Designing a minibinder for an ImmA/IrrE family metallo-endopeptidase

The surface this binder covers is built around an exposed beta strand, with loops and helices alongside. It offers backbone groups for hydrogen bonding and a mix of small hydrophobic, aromatic and charged side chains. It belongs to an ImmA/IrrE family metallo-endopeptidase from Microbacterium.

Target sequence: MIVRSRSSGRPTAEGTMDTDDELHALLQQLGVRVAYADLPDDRDGEFCAADRLIRLRPNMPRRLHRSVLAHECAHALRGDAALPAGVAAQRQERRADEWAARRLIERASYIRAEQLHGGHVQAIALELEVTVDVVDTYRRLLAQDAVESRPAPRHPSRRHRSATSGA

The starting minibinder has 82 residues: MRILKLTFENNKGEIAEKEVDLDELVQDGKPVQLDTTDPRVIHKVMKALKAASGVEYVGVLSKDEKTGEPVTFFYAEPSKNQ

This is the structural model for those sequences.
């Protein structure tokens, strides 16, 4: 053994696997392509079910790129099609946000980041390499899981089958 | 005939060059294939192509037809009307 290069000094915690590689593998299995394109200023990414295509804005910082890619992958996984503005569209977006947060944030890493930064969301987001919105979403999910809330007796659930921004 | 020399970092981390016939790219719709999938490199190539040709480009992640290696195809997007 000539050289041992645990050189970086940075711990290679469980989260050192590139999540982007996992997301691209998922998209390959779904037959969804990724392209970089100039997008309208009101969005950083979009999924088009008809084209089986995710389009991403090309100039994004790493935290934003990771967060947007995961969000669009959530739409691709569910085959979301565009919905008219309204409650159903908002629920579709919320579910995509929730999937992305669980995919991007490992529980142990979050707990350590929160202990280190005292609940300062921006510092946590920087450490976890995601946006503040993703951290906020993850915190809400943790609160739900911790309570293990039991919904009132259930009505049959509805799956939305629809759309992302694409257009 | 307009020829643009692109310099970019390839997937092996090496600096590579590609000559691009802008007339074929823009007017004939023939895409340019580069052996890079790094979004930062893709962005720089899109900017260089736009600067040389005045149109927007899209970079589509794909694989080389013969080798299966990861590549990006760049297509001109002729529509820019607002």
């Amino acid at each position: 053994m000539i050289v041992r290069s645990r050189s970086s000094g940075r711990p290679t915690a469980e989260g050192t696997m590139d999540t982007d590689d996992e997301l691209h593998a998922l998209l390959q299995q779904l037959g969804v392509r990724v392209a970089y394109a100039d997008l309208p200023d009101d969005r950083d990414g979009e999924f088009c079910a008809a084209d089986r295509l995710i389009r991403l804005r090309p100039n994004m910082p790493r935290r934003l790129h990771r967060s947007v890619l995961a969000h669009e992958c959530a739409h691709a996984l569910r085959g979301d099609a565009a919905l008219p503005a309204g409650v159903a569209a908002q629920r579709q977006e919320r579910r995509a946000d929730e999937w992305a947060a669980r995919r991007l944030i490992e529980r142990a890493s979050y707990i350590r980041a929160e202990q280190l930064h005292g609940g300062h969301v921006q510092a946590i987001a920087l450490e976890l390499e995601v946006t503040v919105d993703v951290v906020d979403t993850y915190r809400r999910l943790l609160a739900q899981d911790a309570v293990e809330s039991r919904p009132a007796p259930r009505h049959p659930s509805r799956r939305h089958r629809s759309a992302t921004s694409g257009a | 005939m307009r020829i643009l020399k692109l310099t970019f970092e390839n997937n092996k981390g090496e600096i590579a060059e590609k000559e691009v016939d802008l007339d074929e790219l823009v007017q004939d719709g023939k895409p340019v294939q580069l052996d890079t999938t790094d979004p930062r490199v893709i962005h720089k190539v899109m900017k260089a192509l736009k600067a040389a040709s005045g149109v927007e480009y899209v970079g589509v992640l794909s694989k080389d037809e013969k080798t299966g290696e990861p590549v990006t195809f760049f297509y001109a997007e002729p529509s820019k009307n607002q």

Every structure and every verdict on binding here is computed, and none is measured. Each mutant changes the working design, meaning the best binder so far, and is compared with it.

1. The first mutant has glutamate in place of Gly59, a binder strand residue whose backbone hydrogen-bonds to that of target Tyr36. It comes out far behind in the prediction. No reliable bound position emerges, perhaps because the paired strands leave no room for a side chain.

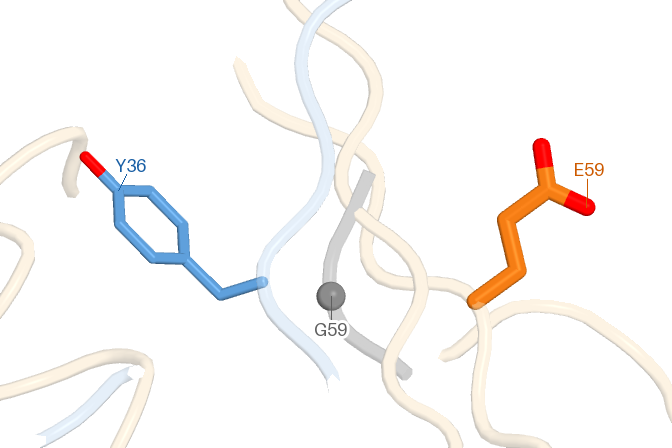
Glutamate in place of Gly59, overlaid on the earlier pose by target Tyr36, with the old residue gray, the new one orange and target residues blue. These views use one predicted model apiece and draw its polar contacts as dashes; the text goes by what most predictions agree on, which may be fewer bonds.

2. Valine in place of Gly59 puts a smaller, uncharged group at the same backbone link to target Tyr36. The prediction has it far behind, and the complex is uncertain. That suggests a problem of space or backbone shape beyond glutamate's charge.

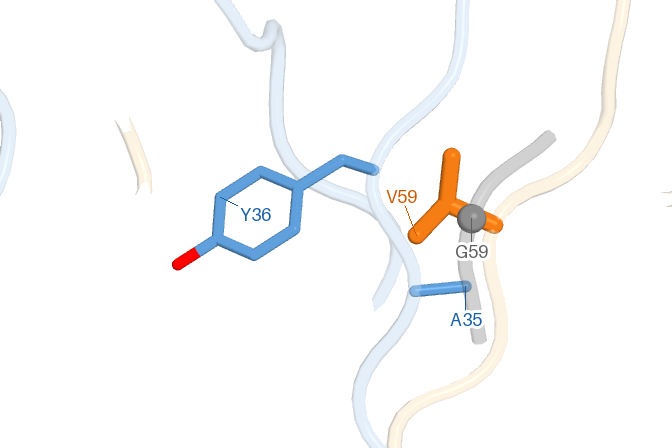
Valine in place of Gly59, overlaid on the earlier pose by target Ala35 and Tyr36.

3. Next is arginine in place of Ile42, which rests on target Tyr36 from the binder's second helix. This mutant falls far behind, with no convincing docking. A long, charged side chain is probably a poor substitute for compact hydrophobic contact with the tyrosine.

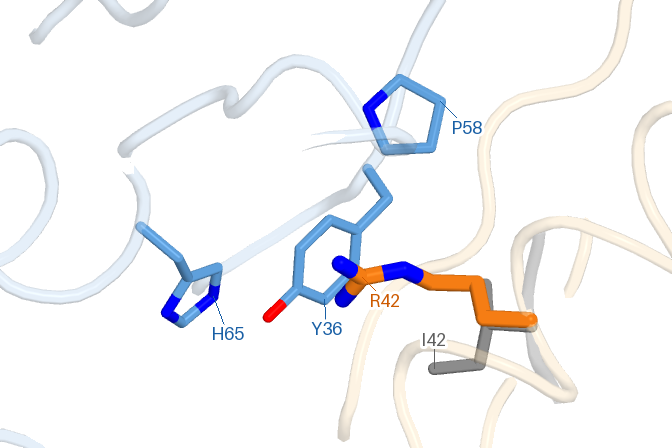
Arginine in place of Ile42, overlaid on the earlier pose by target Tyr36, Pro58 and His65.

4. Methionine in place of Ile42 comes with phenylalanine in place of Met46. Both original residues contact target Tyr36, and Met46 also meets target Ala37 and Pro58. The pair comes out far behind and cannot be placed with confidence. Crowding is plausible, though either mutation could be responsible.

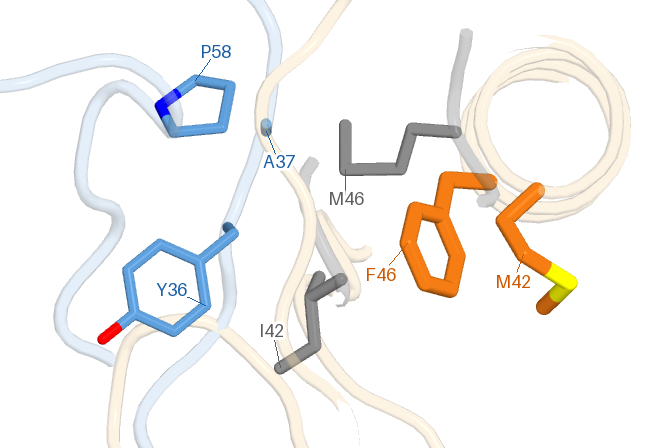
Methionine in place of Ile42 and phenylalanine in place of Met46, overlaid on the earlier pose by target Tyr36, Ala37 and Pro58.

5. This mutant carries alanine in place of Pro39, which leans on target Tyr36, and glutamine in place of Glu56, which lies against the like-charged target Asp38. In the prediction it lands far behind, without a dependable pose. Losing proline's contact or rigidity may matter, but the two effects are not separated.

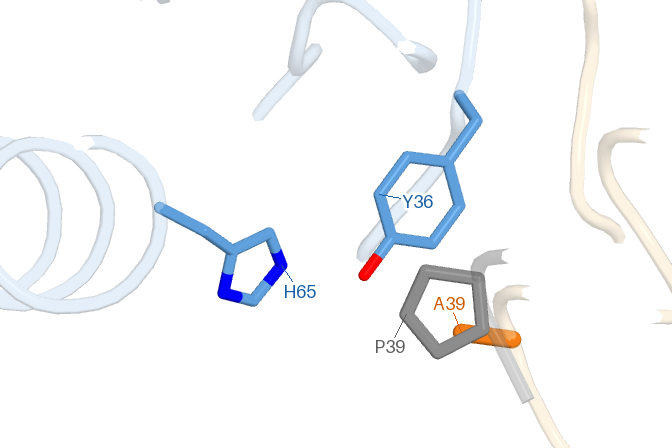
Alanine in place of Pro39, overlaid on the earlier pose by target Tyr36 and His65.

6. Tryptophan goes in place of Leu61, which shares a backbone hydrogen bond with target Val34 and nestles against target Val34 and Tyr36. The result is far behind the working design. Its docking is unresolved, and the double ring is likely too bulky here.

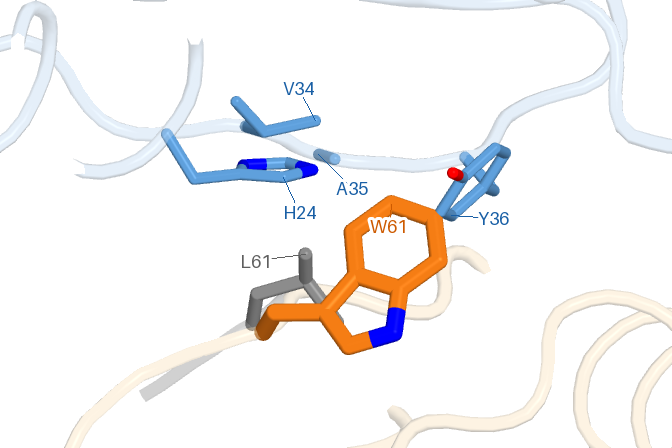
Tryptophan in place of Leu61, overlaid on the earlier pose by target His24, Val34 and Tyr36.

7. Leucine in place of Val60 lengthens a strand side chain that sits on target Ala35. It comes out far ahead in the prediction and becomes the working design. Leu60 contacts both Ala35 and Arg33 of the target, while the binder shifts and its Val58 leaves target Ala37. The extra reach probably lets leucine lie along the hydrocarbon part of the arginine.

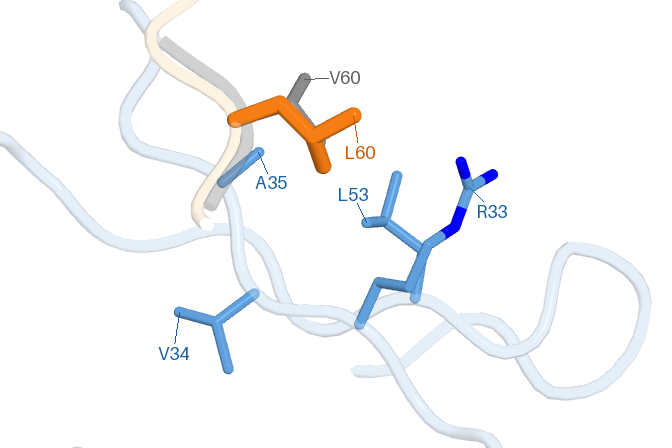
Leucine in place of Val60, with target Arg33, Val34, Ala35 and Leu53.

8. Asparagine in place of Glu56 removes a negative charge near target Asp38. The mutant comes out about level, so glutamate stays. Asn56 only grazes the aspartate, and the repulsion it relieves appears to cost little.

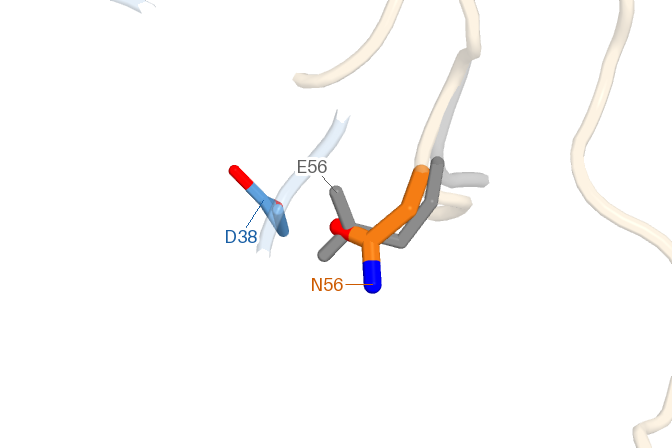
Asparagine in place of Glu56, with target Asp38.

9. Isoleucine goes in place of both His43, which contacts target Pro58 and Asn59, and Met46, which contacts target Tyr36 and Pro58. Together they fall far behind in the prediction. Ile43 keeps histidine's partners, but Ile46 hardly reaches the tyrosine and loses the proline. The binder moves, its Val58 regaining target Ala37 and its Pro39 losing target His65. Methionine's reach may be what is missing, although neither mutation is tested alone.

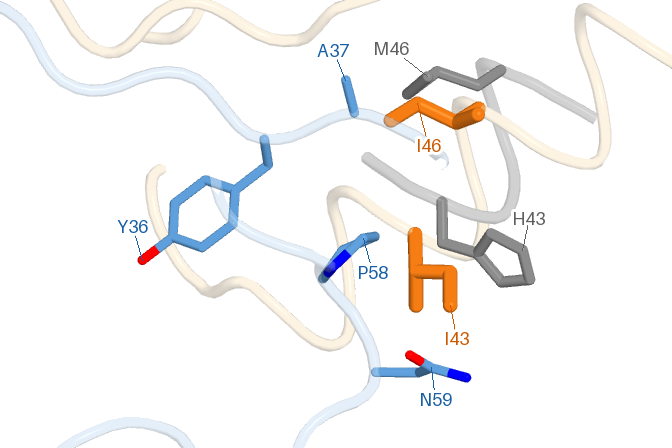
Isoleucine in place of His43 and Met46, with target Tyr36, Pro58 and Asn59.

10. Asparagine in place of Asp28, which has no lasting target contact, accompanies proline in place of Gly59, the backbone partner of target Tyr36. This combination comes out far behind, with no trustworthy pose. Proline is the likelier cause, since it lacks the amide hydrogen used in strand pairing and other replacements of this glycine also fare badly.

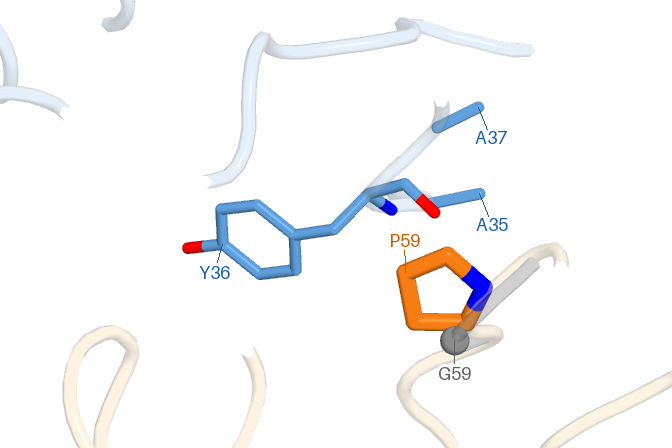
Proline in place of Gly59, overlaid on the earlier pose by target Ala35, Tyr36 and Ala37.

11. Phenylalanine in place of Tyr57, which brushes target Tyr36 and Ala37, is paired with proline in place of Leu61, which contacts target Val34 and Tyr36. The prediction puts the mutant far behind. Phe57 keeps the same faint contacts, while Pro61 retains the tyrosine but loses both packing and the backbone hydrogen bond with target Val34. In the altered pose, binder Met46 gains target Ala37 and binder Pro39 loses target His65. Broken strand pairing is the most plausible explanation.

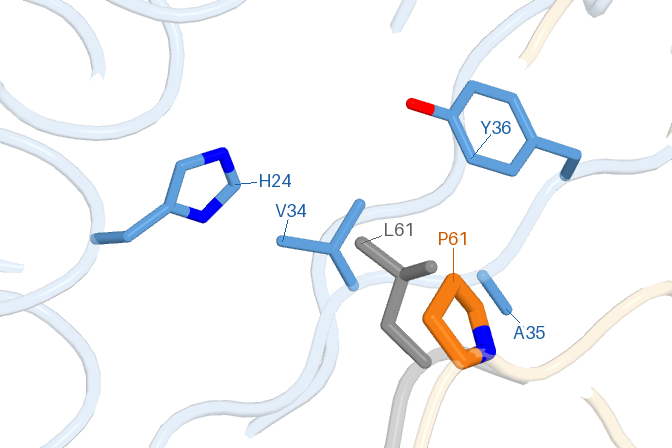
Proline in place of Leu61, with target His24, Val34 and Tyr36.

12. Proline in place of Leu60 changes the residue lying against target Arg33 and Ala35. It ends up far behind, and no clear bound arrangement is found. Proline probably distorts the strand between its hydrogen-bonding neighbours, besides giving up leucine's reach.

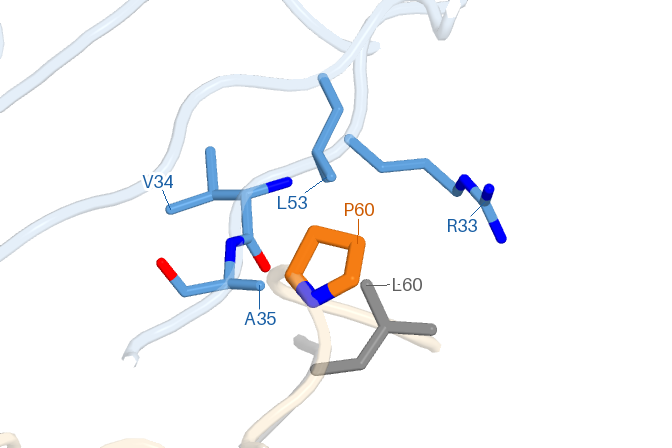
Proline in place of Leu60, overlaid on the earlier pose by target Arg33, Ala35 and Leu53.

13. Phenylalanine in place of Leu61 brings a single ring to the contact with target Val34 and Tyr36. In the prediction it comes out far behind. The binder shifts, and Phe61 keeps its hydrogen bond and packing with target Val34 but trades target Tyr36 for His24. Taken with the tryptophan result, this suggests leucine's shape fits where aromatic rings do not.

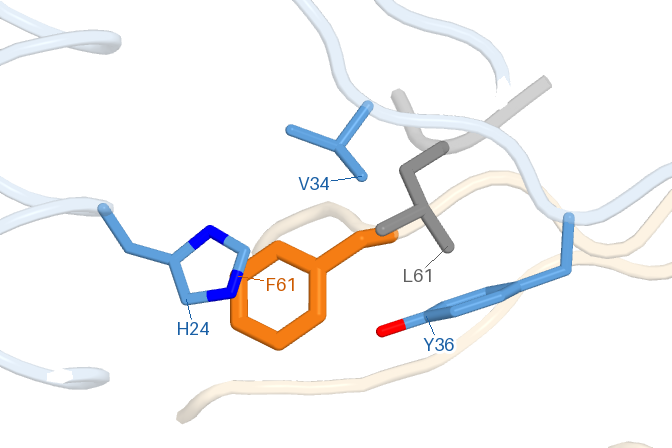
Phenylalanine in place of Leu61, with target His24, Val34 and Tyr36.

14. Tyrosine in place of Gly59 adds a ring at the backbone link to target Tyr36. This mutant finishes far behind, its placement uncertain. As with glutamate and valine, there seems to be no space for the side chain.

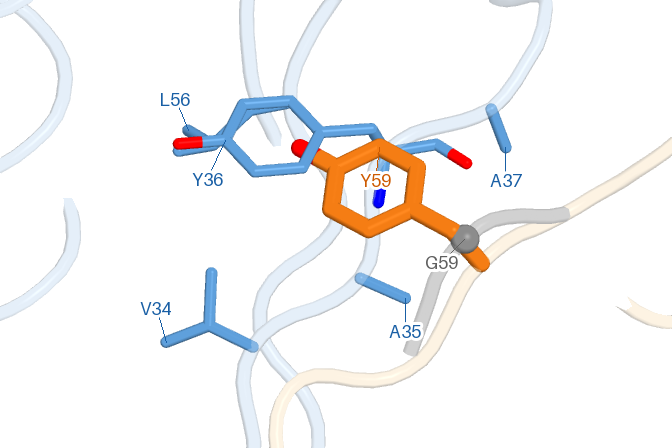
Tyrosine in place of Gly59, overlaid on the earlier pose by target Val34, Tyr36 and Leu56.

15. Phenylalanine goes in place of Lys80, a residue of the binder's third helix that only skims target Asp38. The mutant comes out ahead in the prediction and is carried forward. Phe80 settles against target Leu53, probably extending the interface by covering a hydrophobic spot that lysine leaves unused.

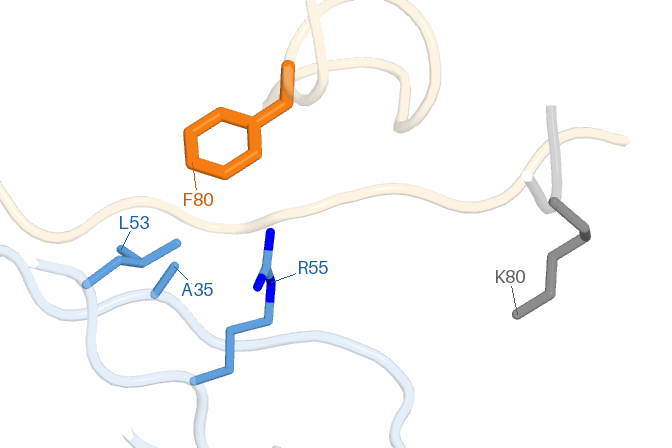
Phenylalanine in place of Lys80, with target Ala35, Leu53 and Arg55 and the old binder overlaid on the new pose.

16. Aspartate in place of Glu56 shortens the acidic side chain near target Asp38. The prediction is essentially a tie, and the working design stands. The like charges remain close, and this loop position seems tolerant of modest changes.

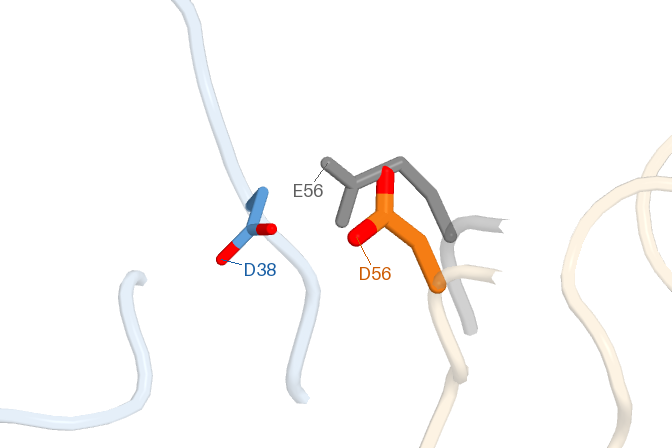
Aspartate in place of Glu56, with target Asp38.

17. Alanine in place of Lys44, which makes no consistent target contact, comes with methionine in place of Tyr57, which lightly touches target Tyr36. The pair comes out ahead, and both mutations join the working design. Ala44 just grazes target Val3, as Met57 does target Tyr36 and Ala37. Such faint contacts do not explain the gain, and neither mutation can be credited alone.

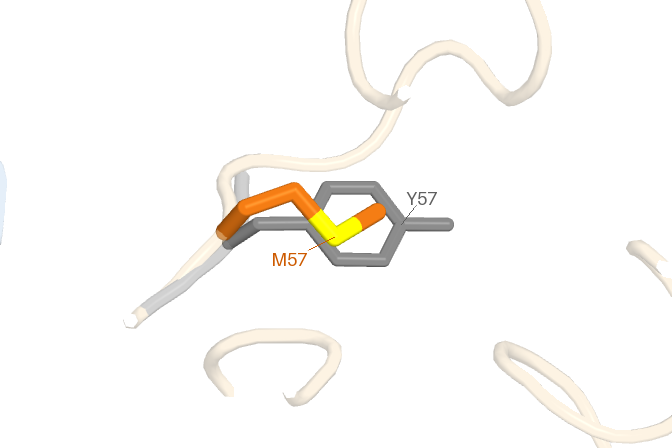
Methionine in place of Tyr57, with no target residue near enough to draw.

18. Tyrosine in place of the binder's own Asp38 changes a loop residue with no stable target contact. The prediction leaves it far behind. The new tyrosine finds no steady partner either, yet the pose moves and binder Met46 loses target Pro58. The effect may be indirect, since an aspartate just before a helix often stabilizes its first turn.

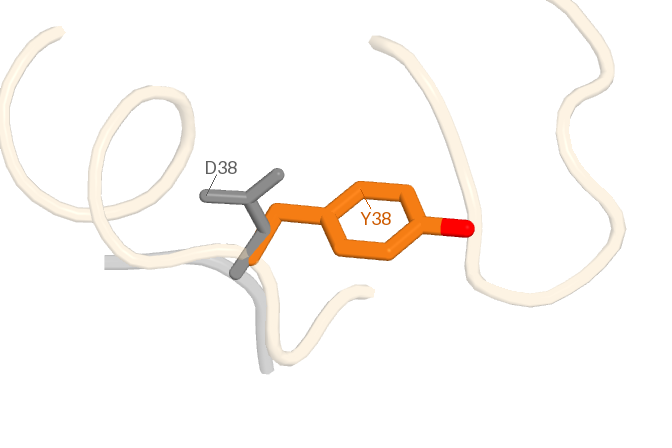
Tyrosine in place of binder Asp38, with the old binder overlaid on the new pose and no target residue near enough to draw.

The best design overall is mutant 17, which comes out far ahead of the start in the prediction and has a confidently modelled interface. It carries alanine in place of Lys44, methionine in place of Tyr57, leucine in place of Val60 and phenylalanine in place of Lys80.

Final sequence: MRILKLTFENNKGEIAEKEVDLDELVQDGKPVQLDTTDPRVIHAVMKALKAASGVEMVGLLSKDEKTGEPVTFFYAEPSFNQ

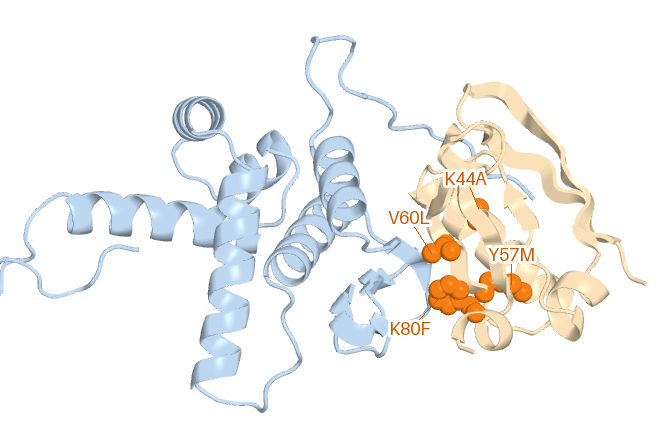
The final complex, with the target pale blue, the binder pale orange and side chains that differ from the start as orange spheres.

For this target, the predictions favor a binder strand that pairs with the target's own, with backbone hydrogen bonds from binder Gly59 to target Tyr36 and from binder Leu61 to target Val34. Among the residues tried, that strand does best with glycine at 59, leucine at 60 to reach target Arg33, and leucine at 61 to fit against target Val34 and Tyr36.

Beside the strand, they favor a helix that surrounds target Tyr36 with nonpolar side chains, here binder Pro39, Ile42 and Met46, while binder His43 covers target Pro58 and Asn59. A hydrophobic ring at binder position 80 adds contact with target Leu53. The final model also has hydrogen bonds from binder Lys63 to target Gln28 and from binder Asn81 to target Arg55, though no mutant tests them. Alanine at binder position 44 and methionine at 57 are favored as a pair, whereas removing the charge at 56 makes little difference.

The changes to avoid in the binder, according to the predictions, are a side chain at 59, proline in the pairing strand, an aromatic ring at 61, arginine at 42 and tyrosine at 38, just before the helix that covers target Tyr36.